Design review of a minibinder against prefoldin subunit 4

Target, prefoldin subunit 4 from Pancrustacea: MSSSFFYGFVERKKFHADSDIHITLEDQQKINRFARHNAKWEELREDLKSKKADLQNLEDATNDVDEAELSDEPGPIPFVVGEVFVHLSIDEAREKLEEAKQKAKKDIESLEAEITGVKAAMSDLKTQLYAKFGSSINLEAEEE

Starting binder, 73 residues: SLEELVDEAFERAGEYGAEDAIKFLISEIEDEDELIEALEKLIEKAKEEEKGVAALSLKITAQIILALVRANQ

Co-folded model of the target and the binder:
């Protein structure tokens, strides 16, 4: 337990000058919860970045379909299904791309909502930990 | 060596948690200056090699213990 660990440390060193500084079990639990939230936040950030890239690719593909429609020779558009090309009409391709874009937008909204919740929980724990430990700790994640 | 002890403490933190890792260093290192150096190395290792829950928890806990050891000098 963090309380036993802290007191055991103090007793074994015998020559400490300041016995008012403690790590309690409650403090260790807050540290561990903050670390868990931080890991979740980083996971969600990676997922969000990936999904935003997916949406961008779908928007680029929509532009390519729009350019093909403006050509004088409209024809089937090759579309990848697994490792096989399938030719779609311009209207079919546009419909499939719109479905995929709407799904990606919903996924992005969900990820952003989760991130907001996790950051709020981290902010609350950060306030509590800084109030007690101040300059002894650094809770700012910034290796982006 | 001190580096070997830091490496073992880091491994312990992943398997058994920050308390076990710090307790291990304190039990193996009697000299306070060496303990301070070991804690500093442990914090740097936790910042560089692992981005998970155990590494961040270890970093924060080790920072607090380092402050306590320094205040005891």
């Amino acid at each position: 337990m963090s309380s036993s660990f802290f007191y055991g440390f103090v007793e074994r060193k015998k020559f400490h000058a300041d016995s008012d500084i403690h790590i309690t079990l409650e403090d260790q639990q807050k540290i561990n919860r903050f670390a868990r939230h931080n890991a979740k936040w980083e996971e969600l950030r990676e997922d969000l970045k990936s999904k935003k890239a997916d949406l961008q690719n779908l928007e680029d593909a929509t532009n390519d379909v729009d350019e093909a429609e403006l050509s004088d020779e409209p024809g089937p558009i090759p579309f990848v299904v697994g490792e096989v090309f399938v030719h779609l009409s311009i209207d079919e391709a546009r419909e499939k791309l719109e479905e995929a874009k709407q799904k990606a937008k919903k996924d992005i909204e969900s990820l952003e909502a989760e991130i907001t919740g996790v950051k709020a929980a981290m902010s609350d724990l950060k306030t509590q930990l800084y109030a007690k430990f101040g300059s002894s700790i650094n809770l700012e994640a910034e290796e982006e | 060596s001190l580096e070997e002890l830091v490496d073992e403490a880091f491994e312990r933190a992943g398997e058994y948690g920050a308390e076990d890792a710090i307790k291990f260093l304190i039990s193996e290192i009697e000299d306070e200056d060496e303990l301070i150096e070991a804690l500093e190395k442990l914090i740097e290792k936790a910042k560089e090699e692992e981005k998970g829950v155990a590494a961040l928890s270890l970093k924060i806990t080790a920072q607090i213990i380092l402050a306590l050891v320094r205040a005891n000098q």

The starting binder met the target mainly through its fourth helix. Binder V53, L56 and I60 lay along the target helix spanning I31 to N38, while binder S57 and T61 hydrogen-bonded to target N32 and Q28, respectively. Binder K59 and Q63 bonded to the backbone of target N138, and binder I64, I65 and L68 covered a hydrophobic patch of target I21, I23, F133 and I137. From the binder's second helix, K23 and I26 reached target F5 and F9. All structures and binding effects here were computed rather than measured, and may be mistaken.

The first variant combined K51G and Q63R and came out far behind the starting sequence in the prediction. Binder K51, in a loop, had only grazed target E42, whereas Q63 had rested against target I137 while bonding to the N138 backbone. The variant could not be placed reliably on the target. Arginine may have fitted poorly beside that backbone, or glycine may have loosened the binder's loop.

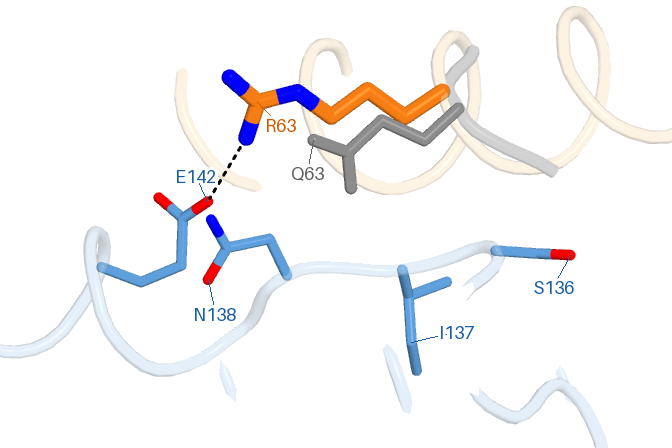
Binder Q63R beside target S136, I137, N138 and E142, with the old side chain gray, the new one orange and target residues blue. Dashes in these pictures mark polar contacts in a single prediction; the description keeps to bonds found in a majority of the models.

L56N, made alone, was predicted to diminish binding sharply. The leucine had nestled against target F34, A35 and N38, and with asparagine no dependable binding arrangement emerged. The two residues are similar in size, so the likely cost was putting a polar amide against a largely nonpolar surface.

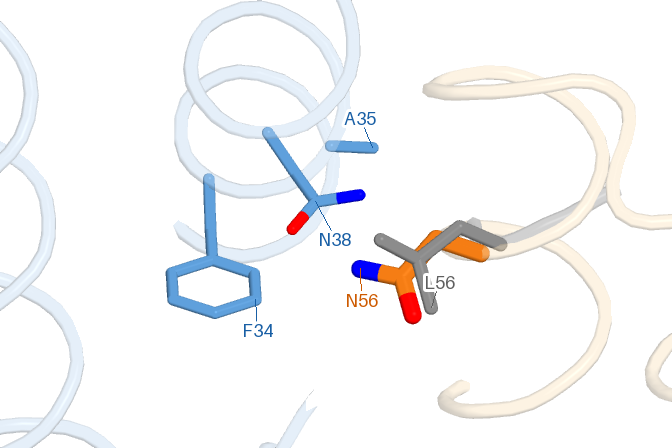
Binder L56N, overlaid on the parent pose, with target F34, A35 and N38.

With T61D and N72D together, predicted binding was greatly reduced. Binder T61 had hydrogen-bonded to target Q28, while N72, near the end of the same helix, had lightly brushed target F15, H16 and A17. The new complex was too uncertain to interpret. Partly burying a charge at position 61 is a plausible penalty, though neither swap was tested separately.

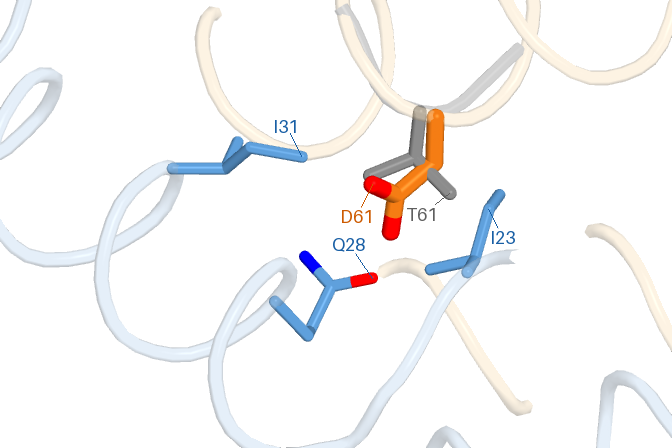
Binder T61D, overlaid on the parent pose, with target I23, Q28 and I31.

A variant carrying E30W and Q63N was expected to be a much weaker binder. Binder E30, a loop residue, had made only glancing contact with target K13. Asparagine at 63 kept the amide but shortened its reach, which could have broken the bond to the target N138 backbone. Without a trustworthy model of the complex, the bulky tryptophan remained a suspect too.

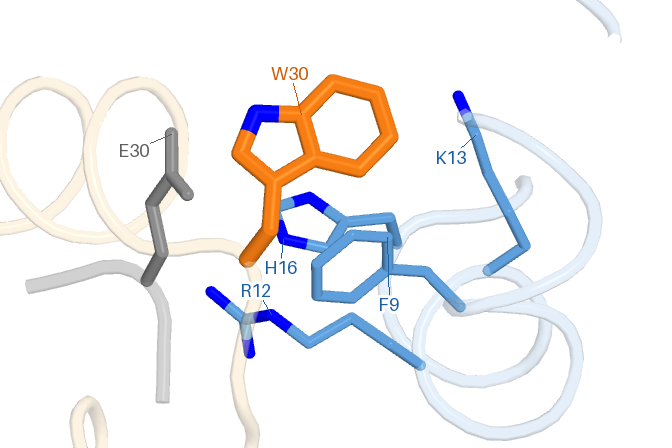
Binder E30W with target F9, R12, K13 and H16.

S57N with I65T fell far behind in the prediction. Binder S57 had bonded to target N32, and I65 had leaned on target I23. No clear placement was found for the variant, but a larger residue at 57 may have crowded the target helix, and threonine at 65 offered less hydrophobic surface.

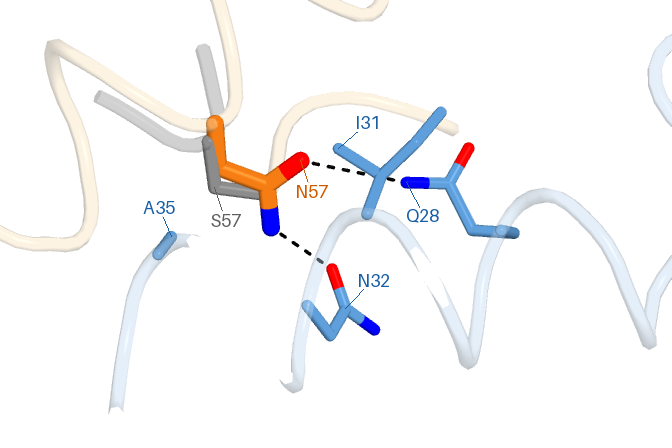
Binder S57N with target Q28, I31, N32 and A35.

Pairing Q63N with A71I reduced predicted binding. Binder A71, late in the fourth helix, had made no consistent target contact, and the variant's position on the target was uncertain. This second setback involving Q63N suggested that reach toward target I137 and N138 mattered, although the asparagine again came with another swap.

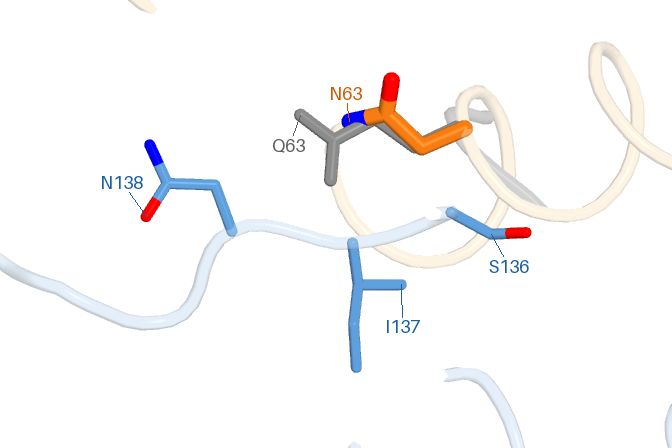
Binder Q63N, overlaid on the parent pose, with target S136, I137 and N138.

The single swap S57A was predicted to boost binding, and this variant became the parent sequence. The serine's hydrogen bond to target N32 gave way to light contact with target I31, N32 and A35. That bond had apparently been worth little. Alanine favors helices and has no hydroxyl to strip of water, either of which could have helped where the two helices met.

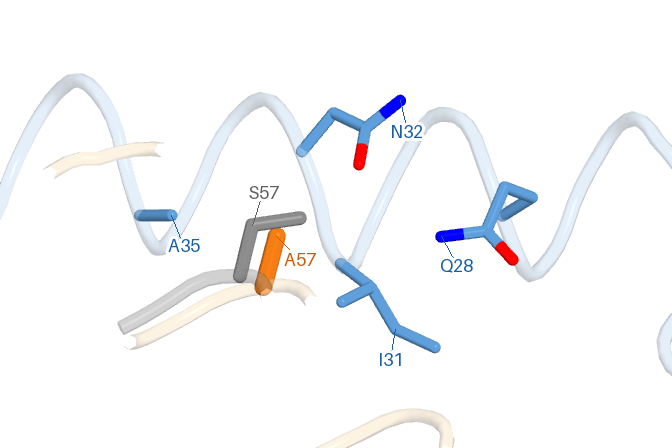
Binder S57A with target Q28, I31, N32 and A35.

Adding G52E and Q63E improved predicted binding, and both were carried forward. Binder loop position 52 had no lasting target contact before or after. E63, essentially the same length as glutamine, kept both the contact with target I137 and the bond to the N138 backbone. The binder shifted, bringing its E30 near the like-charged target E11. These contacts did not explain the gain or show which swap produced it.

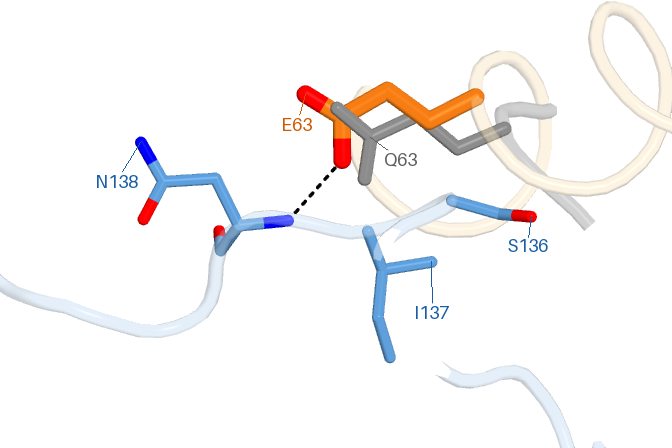
Binder Q63E with target S136, I137 and N138.

L56E came out far behind the new parent sequence in the prediction. Glutamate still touched target A35 but lost the leucine's contacts with F34 and N38. The binder moved so that its E19 and I22 met target F6 and its E30 left target E11, which evidently did not compensate. Together with L56N, this pointed to a need for a hydrophobic side chain at 56.

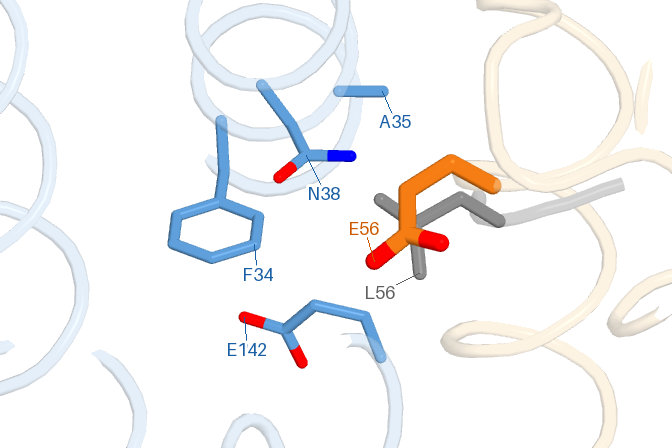
Binder L56E with target F34, A35, N38 and E142.

The loop swaps E30H and K51T left predicted binding about unchanged and were not kept. In a shifted pose, binder H30 skimmed target K14 and F15, and the like-charge pairing with E11 was gone. Binder K51 had by now settled against target E42, whereas T51 only brushed A39 and E42. A gain and a loss may have cancelled, or neither may have mattered much.

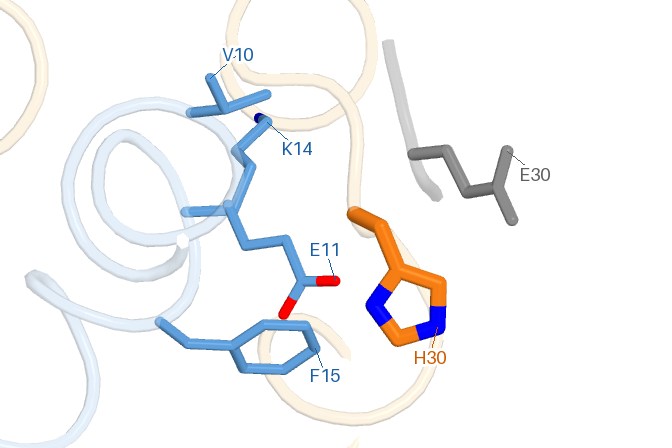
Binder E30H with target V10, E11, K14 and F15.

E32L, in the binder's third helix, was expected to give a weaker binder. The glutamate had formed a salt bridge with target K13, and leucine found no stable partner. As the binder repositioned, its E19 and K23 bonded to the backbones of target I23 and I21, and its I64 reached target I31, while its K51 left target E42 and its E30 left target E11. The decline despite these new contacts suggested that the salt bridge had helped hold a favorable orientation.

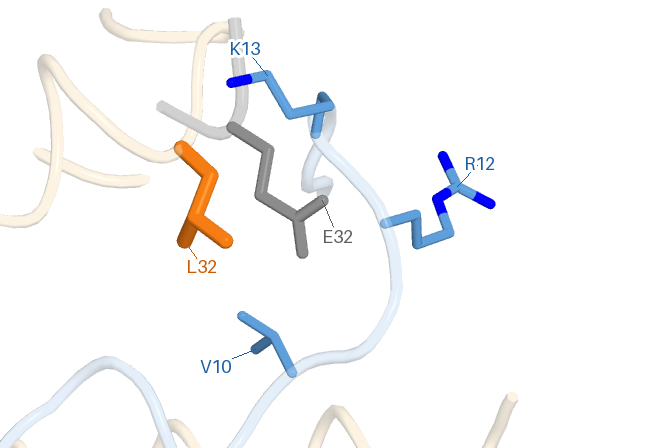
Binder E32L, with the old binder overlaid on the new pose, beside target V10, R12 and K13.

K23Y and I26M together came out ahead in the prediction and entered the parent sequence. Binder K23 and I26 had by this stage lost their original target contacts. With another shift in pose, Y23 lay against target F5 and F9, and M26 against F9. Binder E19 also gained contact with target Q28, and binder E30 moved away from target E11. An aromatic ring and a flexible nonpolar chain plausibly suited these phenylalanines, though their separate contributions were unknown.

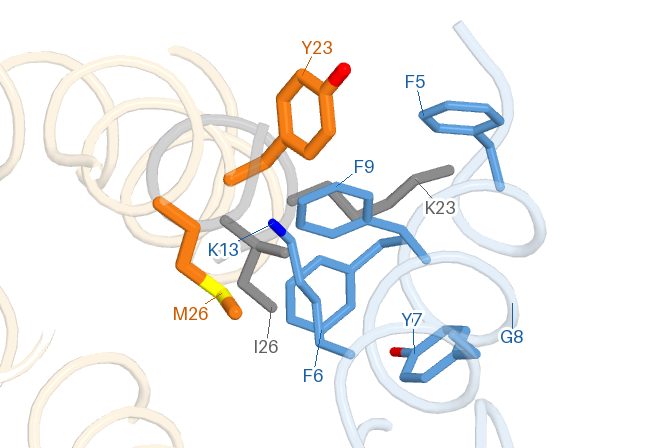
Binder K23Y and I26M with target F5, F6, Y7, G8, F9 and K13.

Combining A13I with the reversion A57S greatly reduced predicted binding. Binder position 13, in the first helix, made no regular target contact with either residue. S57 regained its bond to target N32, but the binder moved, separating its E19 from target Q28, its K51 from target E42 and its K59 from the target N138 backbone. New bonds from binder E19 and Y23 to the target I23 and I21 backbones, and contact between binder L66 and target F15, did not make up for this. The result agreed with the earlier preference for alanine at 57, although isoleucine at 13 may also have disturbed the binder's fold.

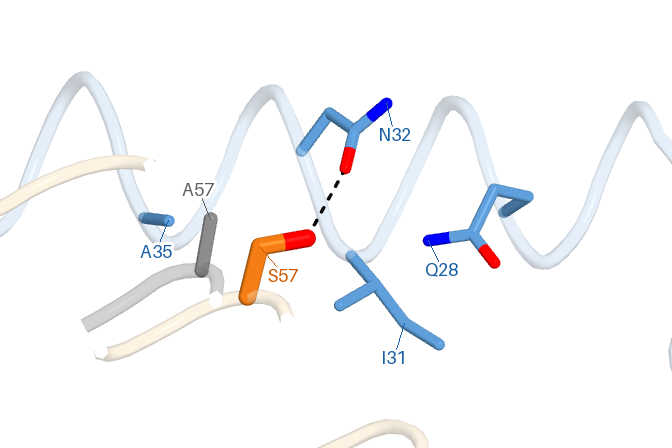
Binder A57S with target Q28, I31, N32 and A35.

Y23V with L68E ran about level in the prediction, so the parent sequence was retained. Binder V23 contacted target F6 and F9 in place of F5 and F9. Binder E68 kept the leucine's contact with target I21 and added F15, perhaps through the nonpolar stem of its side chain. Unless opposing effects cancelled, neither a ring at 23 nor a fully hydrophobic residue at 68 was essential.

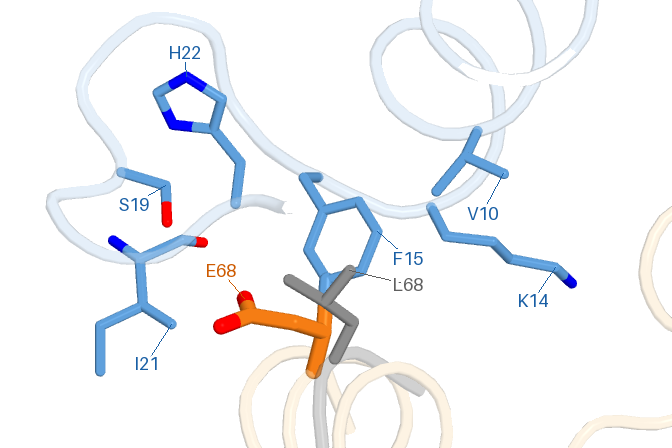
Binder L68E with target V10, K14, F15, S19, I21 and H22.

V53I and E63F were together predicted to diminish binding severely. Binder V53 had sat against target A35 and R36, and E63 had engaged target I137 and N138. The variant had no convincing placement. A phenylalanine side chain cannot supply the hydrogen bond to the N138 backbone, which made it a likely cause, but extra bulk at 53 could also have interfered.

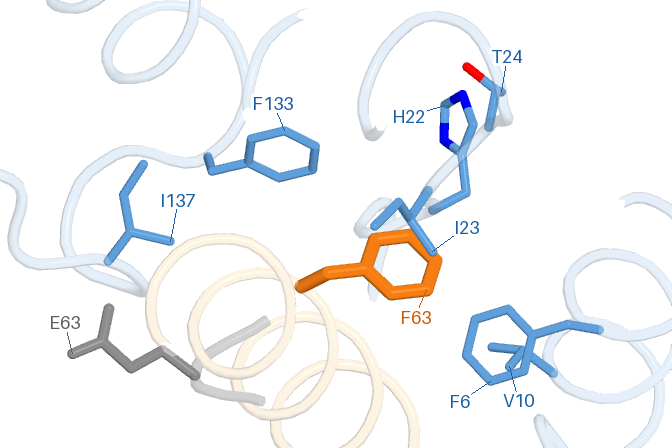
Binder E63F, overlaid on the parent pose, with target F6, V10, H22, I23, T24, F133 and I137.

The variant with E19L and I65V was expected to bind far more weakly. Binder E19, in the second helix, had touched target F6, Y7 and Q28 and hydrogen-bonded to Y7, while binder I65 had come to rest on target F6 and V10. In the altered pose, L19 met target I23 and Q28, and V65 met target I21. Both positions had thus left the target's N-terminal helix, a probable source of the loss that could not be assigned to either swap alone.

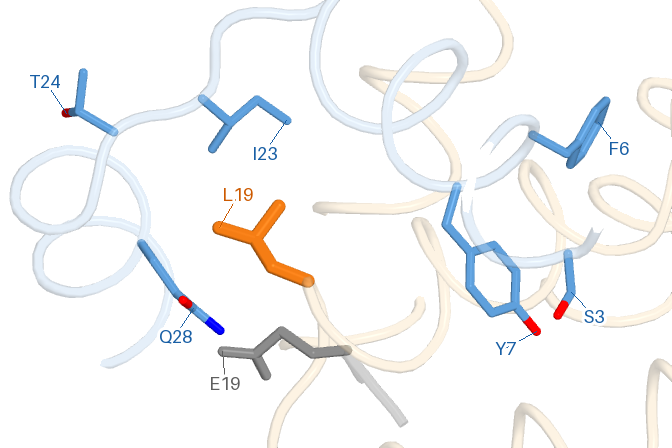
Binder E19L with target S3, F6, Y7, I23, T24 and Q28.

The best design overall carried K23Y, I26M, G52E, S57A and Q63E. It came out far ahead of the start in the prediction, with a confidently modelled interface.

Final binder: SLEELVDEAFERAGEYGAEDAIYFLMSEIEDEDELIEALEKLIEKAKEEEKEVAALALKITAEIILALVRANQ

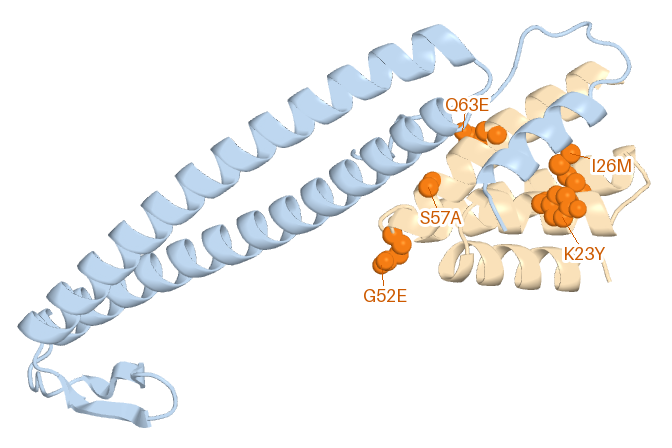
The final complex, with the target pale blue, the binder pale orange and side chains that differ from the start as orange spheres.

For this target, the predictions favored a hydrophobic face on the binder's fourth helix: V53, L56 and I60 against the target helix around I31, F34 and A35, I64 against target I23, F133 and I137, and I65 against target F6 and V10. The evidence was clearest at 56, where both polar replacements fared very poorly. Beside that face, they favored a small alanine at 57, threonine at 61 bonding to target Q28, and K59 plus a glutamate or glutamine at 63 reaching the target N138 backbone. At the target's N-terminal helix, they favored aromatic or nonpolar residues at binder 23 and 26 against target F9, binder E19 bonding to target Y7, and an acidic binder residue at 32, which had paired with target K13. Binder positions 30, 51 and 68 appeared to tolerate some change.

The predictions argued against polar residues at binder 56 and against leucine at 32. Less certainly, because those swaps came in pairs, they also disfavored a larger residue at 57, aspartate at 61, a shorter, basic or aromatic side chain at 63, a smaller one at 65, and leucine at 19.